Client: What is the target, and where does the binder sit?

Consultant: It is a biotin carboxyl carrier protein from Flavobacteriaceae. The site spans several strands, their connecting loops and a neighbouring helical stretch. Every structure here, and every gain, loss or unchanged result, is a computational estimate rather than a measurement.

Client: The target sequence is: MSNYLITVNEEELHCNSNDVAILDSIKVDAKTLHVLDKNRAFEVEILHSDFLNKTISLSINGNIYEVKLEDKYDQQVKKMGLLAVTSHKLNEVKAPMPGLIVDVMVKVGQEIVEGTPLFVLSAMKMENIILAQGEGTVKSIEIKKDDAVEKGQLIIEME

The starting minibinder, 81 residues long, is: SNLEEYFKMPSKKEIKENRKKRQKIVNKALAEKGDKLSEEDLETLKIFAQRIEVFGAEPMQMMISAGIYYEKYFNKKDKNQ

Structure prediction before any mutation:
């Protein structure tokens, strides 16, 4: 019995071999099949597949789905922090200059992208909004409102 | 089932390149975390580096079924925007 993690676009599903249903499908051509499911018909086109990385790009009734399957070994290696996926993923955010924390605009568990406001730093007689320079998910926030910080001090740690 | 024909089988070159990529991941883990890795972690890394991907109908069915599931239910939140 195998435990799989399947990601469809950005959403994860945890599945095992007991969850597998035999598709009621017919082949249309080399990349297209029709699937019947509970009296609904789906036209499925396989736009791209990668056997070694266990990914497939699907068009289902014209909508695009990017699907990835991870077995238990893929999941364990990912937990070790060994599968870097993007070159712009943030690991941490540090204060760019000394100042006072005026506001914290994110919370633990929040997903951020480049340009997301993270915190407000009062320095040089002005309030500076510090924007994310990459993407990630907030693991911890090491400061609070009214804290004084130094240049290079850890502010936010990413997962 | 013949779902396997929708996947392009990898060449020997592609398999070799994939193994090199996986070995680089393992080597990095050993260099960075070696003395902190449990015996189970080390076995996991060995299997990850050495395995030949077996890609039968079950994983293919799971991936296509997941896509259909999201197509059926993707619009639930659109009404709340």
């Amino acid at each position: 019995m195998s435990n799989y993690l399947i990601t469809v676009n950005e959403e994860e599903l945890h599945c095992n071999s007991n969850d597998v249903a035999i598709l009621d499908s017919i082949k249309v051509d080399a990349k297209t099949l029709h699937v019947l499911d509970k009296n609904r018909a789906f036209e499925v086109e396989i736009l791209h597949s990668d056997f070694l990385n266990k990914t497939i790009s699907l068009s289902i009734n014209g909508n695009i789905y990017e699907v990835k399957l991870e077995d238990k070994y893929d999941q364990q290696v990912k937990k070790m922090g060994l599968l870097a996926v993007t070159s712009h993923k943030l690991n941490e955010v540090k204060a760019p200059m000394p100042g006072l924390i005026v506001d914290v605009m994110v919370k633990v568990g929040q997903e951020i992208v480049e340009g997301t406001p993270l915190f407000v730093l009062s320095a040089m007689k002005m309030e500076n909004i510090i924007l994310a320079q990459g993407e990630g998910t907030v693991k911890s926030i090491e400061i609070k409102k009214d804290d004084a910080v130094e240049k290079g001090q850890l502010i936010i740690e990413m997962e | 089932s013949n779902l396997e024909e929708y996947f392009k089988m990898p060449s020997k070159k592609e398999i070799k390149e994939n193994r090199k990529k996986r070995q680089k991941i393992v080597n990095k883990a050993l260099a960075e975390k070696g003395d902190k890795l449990s015996e189970e972690d080390l076995e996991t890394l060995k299997i990850f580096a050495q395995r030949i991907e077996v890609f039968g109908a079950e994983p293919m069915q799971m991936m296509i079924s997941a896509g259909i599931y999201y197509e059926k239910y993707f619009n639930k939140k659109d009404k709340n925007q």

Taking that as the reference, what about threonine in place of Pro10, isoleucine in place of Ser65 and serine in place of Glu71?

Consultant: Predicted binding is weaker. The binder's loop proline rests on target Phe51 and Leu52, which threonine releases. In helix 3, the short Ser71 loses glutamate's hydrogen bonds to target Asn63 and Tyr65. Ile65 reaches target Leu23, apparently without compensating.

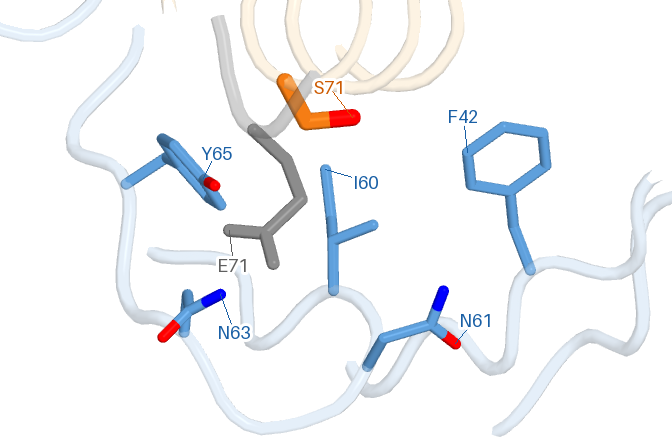
Serine in place of Glu71 near target Phe42, Asn63 and Tyr65, with the old side chain gray, the new one orange and target residues blue. Throughout, dashed lines are the polar contacts of just the one model drawn; the discussion ignores those that don't recur across predictions.

Client: And valine in place of Pro10 and Lys33, aspartate in place of Leu45 and isoleucine in place of Gly67?

Consultant: That variant ranks far lower. No reliable pose emerges, so explanations are tentative. Aspartate puts a charge where leucine met target Met80, and isoleucine may crowd the space glycine left open.

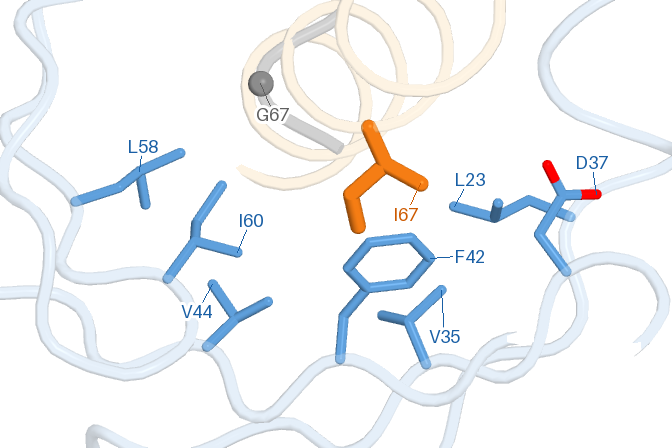
Isoleucine in place of Gly67, with target Val44, Leu58 and Ile60.

Client: What about isoleucine in place of Asn18, tyrosine in place of Glu58 and phenylalanine in place of Ile68?

Consultant: These are predicted to impair binding. Phe68 gains target Leu23 and Asp37 but loses Val44, suggesting a ring fits differently from a branched chain. Tyr58 gives up target Val20 while hydrogen bonding to Ser17's backbone. Position 18 stays on target Leu52.

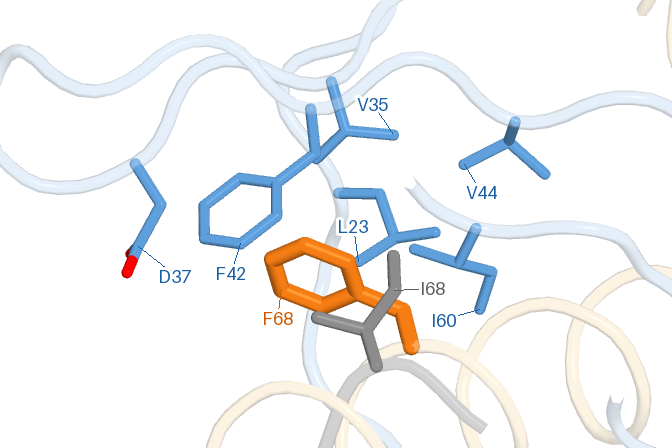
Phenylalanine in place of Ile68, with target Val35, Phe42 and Val44.

Client: Suppose we put leucine in place of Ala29, tyrosine in place of Phe48, methionine in place of Pro59 and glycine in place of Ala66?

Consultant: Predicted binding is stronger, and this becomes the reference. Met59 settles against target Lys54 and Leu69, where proline offered little. Position 29 moves from target Leu82 to Met80, while Tyr48 keeps target Val77 and Gly66 remains peripheral. Fuller nonpolar packing may help, though no substitution is isolated.

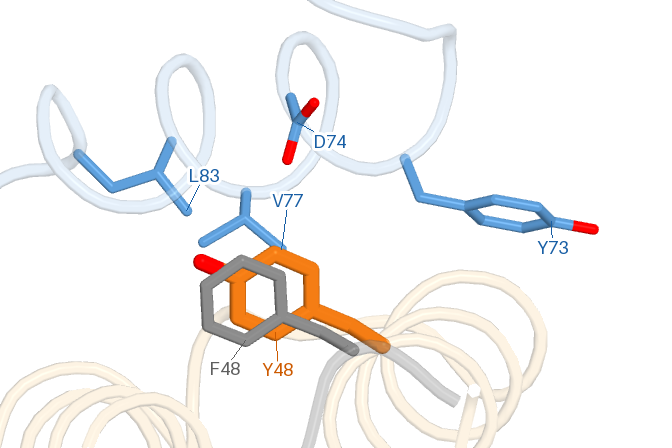
Tyrosine in place of Phe48, with target Tyr73, Asp74 and Val77.

Client: And phenylalanine in place of Asn18, aspartate in place of Val54 and alanine in place of Gln61?

Consultant: Together they are predicted to boost binding, and all carry into the new reference. Phe18, in helix 1, offers target Leu52 a broader nonpolar face, a plausible benefit. Asp54 has no lasting partner, and Ala61 sheds glutamine's hydrogen bonds to the target backbone at Ala21 and Leu23, so contacts explain this only partly.

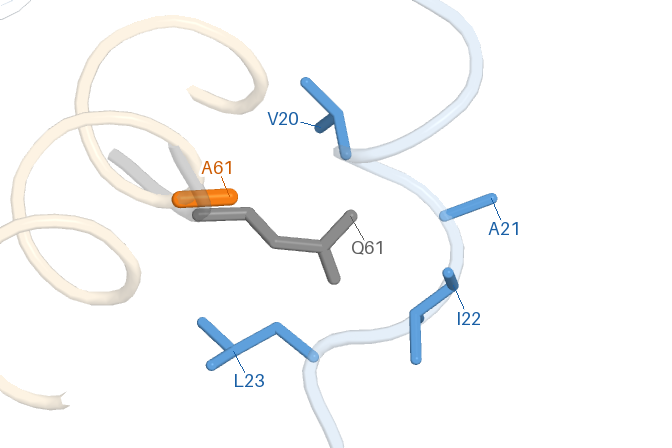
Alanine in place of Gln61, with target Val20, Ala21 and Leu23.

Client: What about lysine in place of Tyr6, methionine in place of Lys28, and arginine in place of Glu32 and Tyr69?

Consultant: Predicted binding is much weaker. Tyr6, in the opening loop, lies against target Ala30, Lys31, Leu33 and Ile46. Lysine abandons that patch and the binder shifts, perhaps for want of the ring, despite a salt bridge from Arg32 to target Glu114.

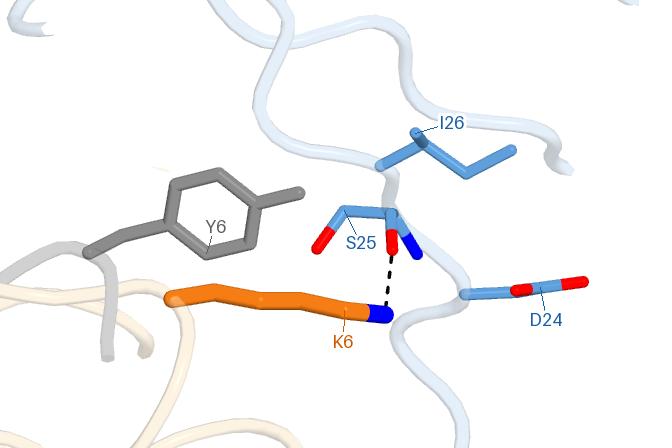
Lysine in place of Tyr6 near target Ser25, with the old binder overlaid on the new pose.

Client: And leucine in place of Phe18, phenylalanine in place of Tyr69, aspartate in place of Glu71 and serine in place of Lys72?

Consultant: This ranks lower. Asp71 preserves glutamate's hydrogen bonds, but both shortened residues, 71 and 72, leave target Phe42. Ser72 also trades a salt bridge with target Asp37 for a hydrogen bond to Arg40. Reach probably matters here; the other two positions keep their partners.

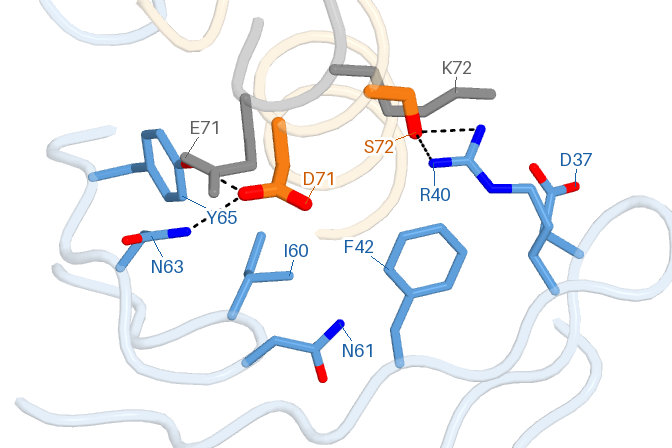
Aspartate in place of Glu71 and serine in place of Lys72, with target Asp37, Phe42 and Tyr65.

Client: How about phenylalanine in place of Tyr6, valine in place of Ile15 and serine in place of Gly66?

Consultant: Predicted binding is essentially unchanged, so the reference stays. Phe6 loses hydrogen bonds to the target backbone at Asp29 and Thr32 yet covers the same patch, suggesting the ring matters more than its hydroxyl. Val15 eases off target Leu52, while Ser66 meets target Ile6.

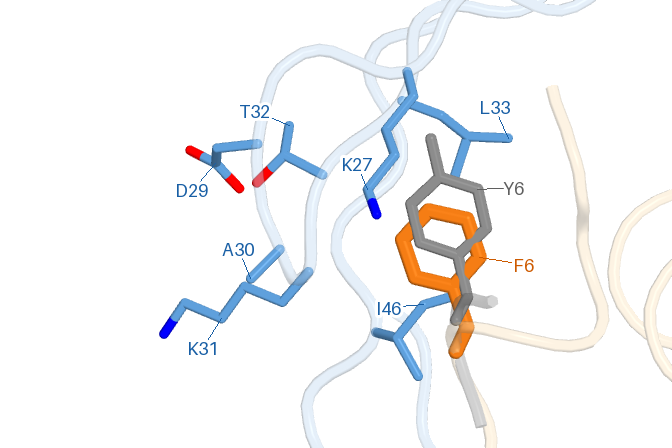
Phenylalanine in place of Tyr6, with target Asp29, Thr32 and Leu33.

Client: And phenylalanine in place of Tyr6 with serine in place of Glu5 and leucine in place of Phe55?

Consultant: It ranks about level and is not adopted. The ring again holds its patch, Ser5 replaces a salt bridge to target Lys27 with a hydrogen bond, and position 55 still only grazes the target. That bridge looks dispensable.

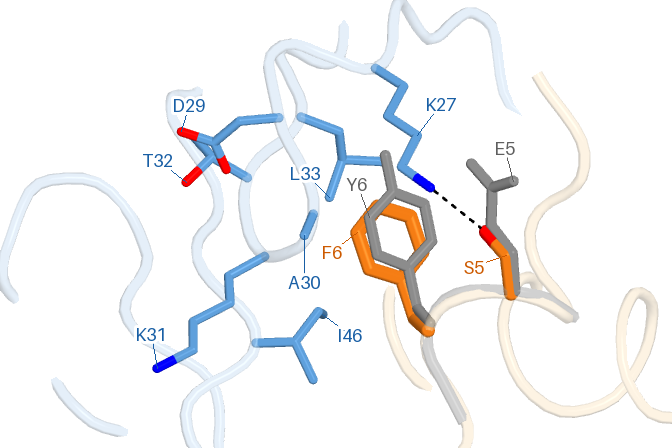
Phenylalanine in place of Tyr6 and serine in place of Glu5 near target Lys27 and Leu33, with the old binder overlaid on the new pose.

Client: What about lysine in place of Phe18, valine in place of Ala61 and glutamate in place of Met63?

Consultant: This is expected to be a weaker binder. Glu63 loses methionine's contacts with target Lys54 and Thr55 and sets a charge against nonpolar Ile56, Val67 and Leu69. That cost may outweigh Lys18's hydrogen bond to target Asn53 and Val61's contact with target Leu23.

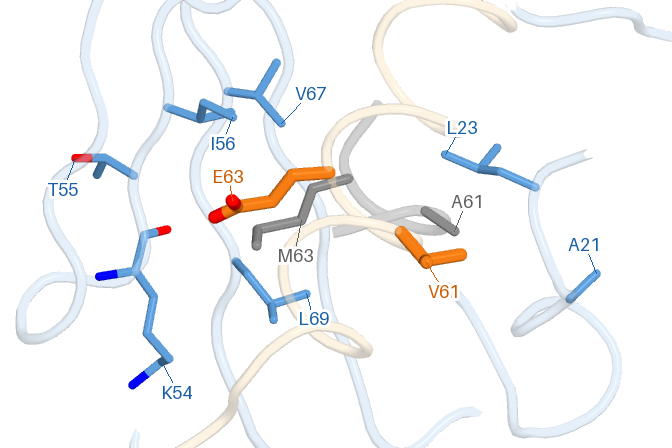
Glutamate in place of Met63 and valine in place of Ala61, with target Leu23, Ile56 and Val67.

Client: And tyrosine in place of Phe7, histidine in place of Pro10, phenylalanine in place of Asp41 and methionine in place of Ile68?

Consultant: They are predicted to diminish binding greatly. Tyr7 loses target Ser49 and Asp50, His10 loses target Phe51, and Met68 loses target Ile60, while Phe41 keeps target Met80. The opening loop and helix 3 may both loosen.

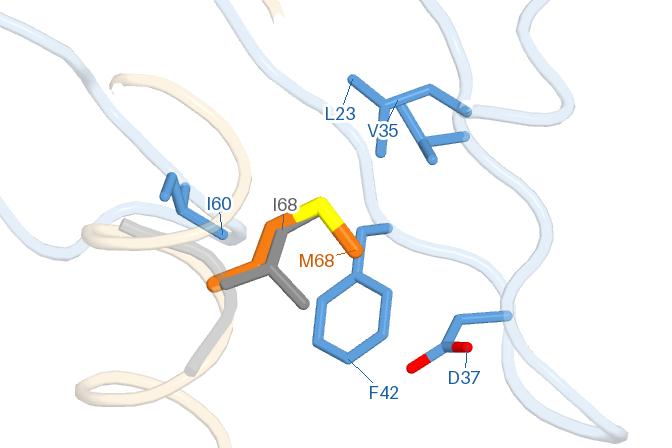
Methionine in place of Ile68 near target Val35, Phe42 and Ile60, with the old binder overlaid on the new pose.

Client: How about isoleucine in place of Pro10 and Glu32, with methionine in place of Phe18?

Consultant: That ranks far lower. The binder repositions, Ile10 disengages, and position 18 moves from target Leu52 to Phe51, although Ile32 gains target Val85. Proline's rigid ring may be what shapes the loop for this surface.

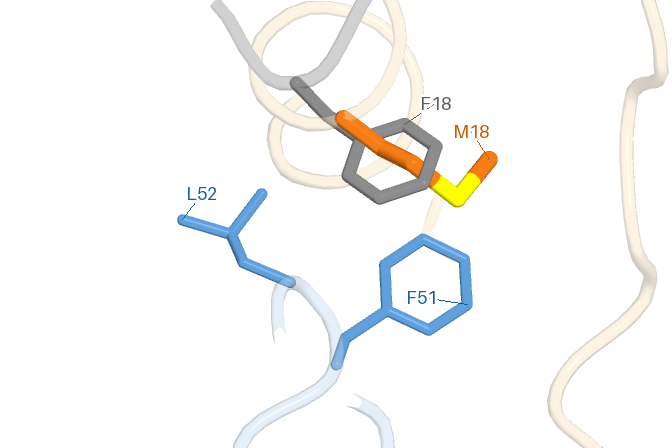
Methionine in place of Phe18 near target Phe51 and Leu52, with the old binder overlaid on the new pose.

Client: And tyrosine in place of Phe7, isoleucine in place of Glu14 and alanine in place of Met60?

Consultant: Predicted binding is weaker. Alanine cannot reach target Ile56 as methionine does. Tyr7 takes up that residue but leaves target Ser49, Asp50 and Phe51, and Ile14's new contact with Phe51 seems insufficient compensation.

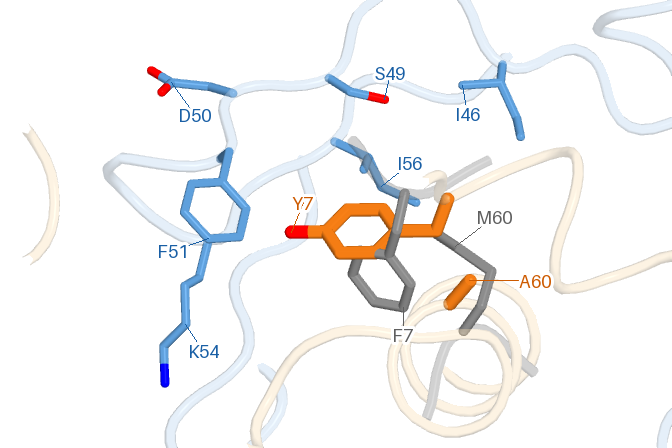
Tyrosine in place of Phe7 and alanine in place of Met60, with target Ser49, Phe51 and Ile56.

Client: What about tyrosine in place of Leu3, phenylalanine in place of Asp41, and methionine in place of Glu58 and Lys72?

Consultant: These are predicted to impair binding. Tyr3 releases target Leu23, and Met58 releases target Val20. Met72 still touches target Phe42 but, being uncharged, forfeits the salt bridge with Asp37. Any of these losses could contribute.

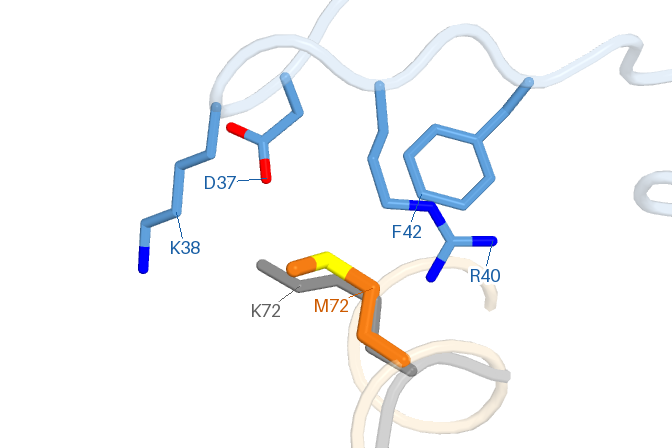
Methionine in place of Lys72, with target Asp37 and Phe42.

Client: And tyrosine in place of Phe7, arginine in place of Leu45 and glycine in place of Ala61?

Consultant: This is expected to be a much weaker binder. Arg45, in helix 2, loses leucine's nonpolar contact with target Met80, and Tyr7 retains only target Phe51. Glycine changes little at the interface but may destabilize helix 3.

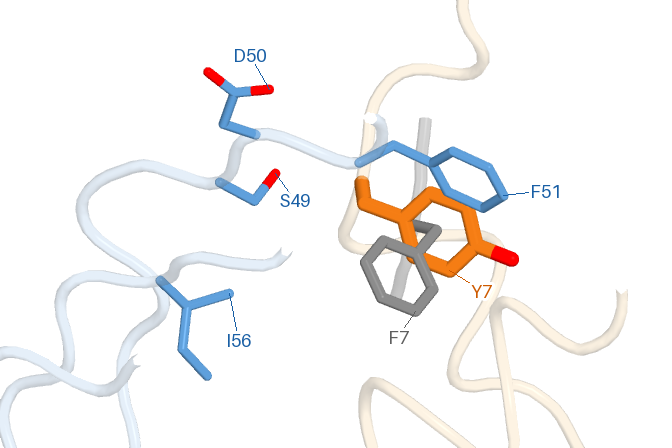
Tyrosine in place of Phe7, with target Ser49, Asp50 and Phe51.

Client: Suppose we put phenylalanine in place of Tyr6, arginine in place of Lys28, leucine in place of Ile68 and tyrosine in place of Glu71?

Consultant: Predicted binding is comparable, and the reference stands. Phe6 covers its usual patch, and Leu68 keeps isoleucine's target partners, Val35, Phe42 and Ile60. Tyr71 shifts its hydrogen bonding to target Asn61 while retaining Phe42, Ile60 and Tyr65. Preserved packing probably explains the tolerance.

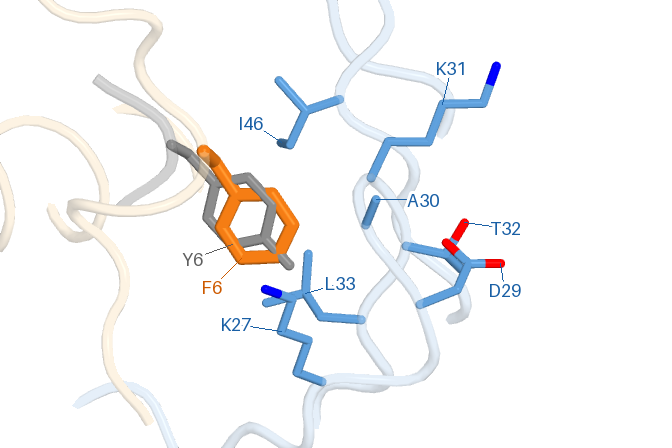
Phenylalanine in place of Tyr6, with target Ala30, Leu33 and Ile46.

Client: And glycine in place of Ser1, phenylalanine in place of Met62, glutamine in place of Ile64 and tyrosine in place of Ile68?

Consultant: The variant ranks far lower. Ile64 nestles among target Leu23, Leu33, Val44 and Ile46, a nonpolar surface that polar glutamine only skims and probably suits poorly. Tyr68 leaves target Val35 and Ile60 while hydrogen bonding to Asp37. Phe62 keeps methionine's partners, but the binder moves.

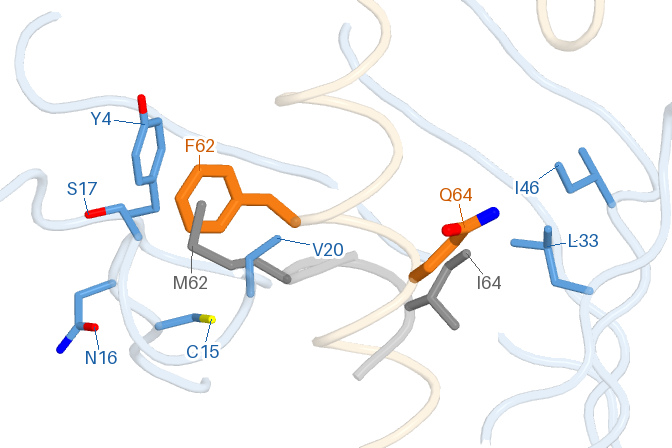
Phenylalanine in place of Met62 and glutamine in place of Ile64, with target Tyr4, Leu33 and Ile46.

Client: How about threonine in place of Lys8, proline in place of Ile68 and histidine in place of Phe74?

Consultant: Predicted binding is weaker. Position 8 loses its backbone hydrogen bond to target Ser49, while His74 adds a hydrogen bond to target Glu11. Pro68 retains isoleucine's partners but may distort helix 3, consistent with binder Lys72 slipping off target Phe42.

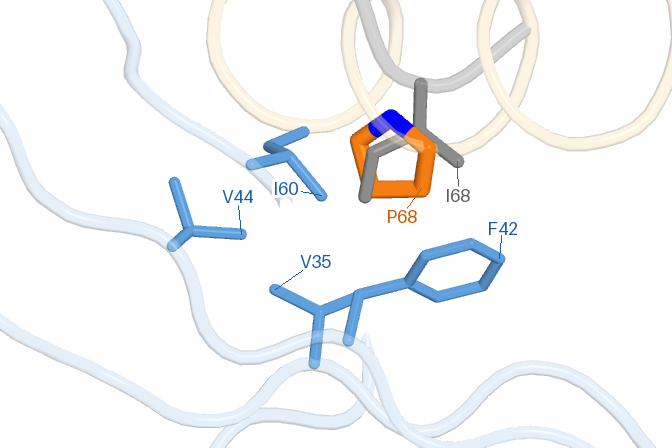
Proline in place of Ile68, with target Val35, Phe42 and Ile60.

Client: And arginine in place of Phe7 and Met63, asparagine in place of Arg22 and tyrosine in place of Ile64?

Consultant: These are predicted to impair binding severely. The pose changes, Arg7 detaches, and Asn22 loses the salt bridge to target Asp74. Tyr64 keeps isoleucine's partners, but Arg63 brings charge against target Ile56, Val67 and Leu69, which seem to disfavor either sign.

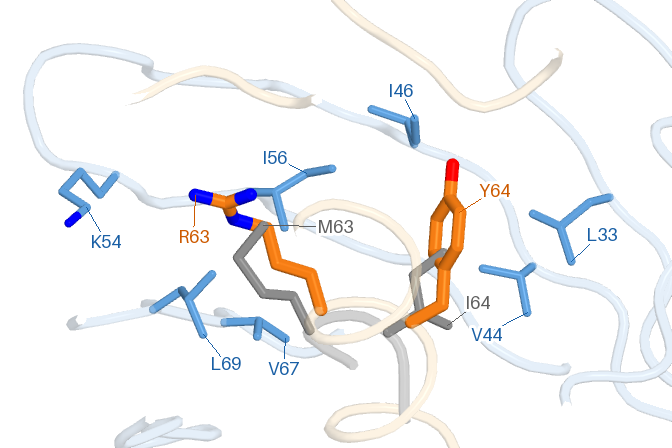
Arginine in place of Met63 and tyrosine in place of Ile64, with target Leu33, Ile56 and Val67.

Client: Which design ranks highest overall?

Consultant: The reference carrying Phe18, Leu29, Tyr48, Asp54, Met59, Ala61 and Gly66. It ranks far above the start, with a confidently predicted interface.

Its sequence is: SNLEEYFKMPSKKEIKEFRKKRQKIVNKLLAEKGDKLSEEDLETLKIYAQRIEDFGAEMMAMMISGGIYYEKYFNKKDKNQ

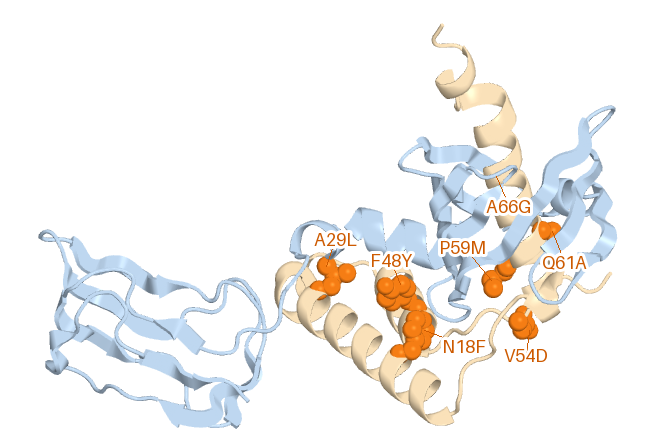
The whole final complex, with the target pale blue, the binder pale orange and side chains that differ from the start as orange spheres.

Client: So what does this target want from a binder?

Consultant: The predictions favor broad nonpolar coverage, though grouped substitutions make each preference an inference. In the opening loop, they favor tyrosine or phenylalanine at 6 against target Leu33 and Ile46, and Phe7 and Pro10 against target Phe51. Further along, they favor Phe18 on target Leu52, and Leu29 and Leu45 around target Met80.

In helix 3, they favor methionines at 59, 60 and 63 over the target's Ile56 and Leu69 surface, isoleucine at 64, and isoleucine or leucine at 68. Position 71 seems to need the reach of glutamate or tyrosine to meet target Phe42, and 72 a positive charge for target Asp37.

They disfavor charge at 6, 7, 45 or 63, tyrosine at 7, replacing Pro10, glutamine at 64, aromatic rings or proline at 68, and shortening 71 and 72. New hydrogen bonds seldom appear to repay lost nonpolar packing.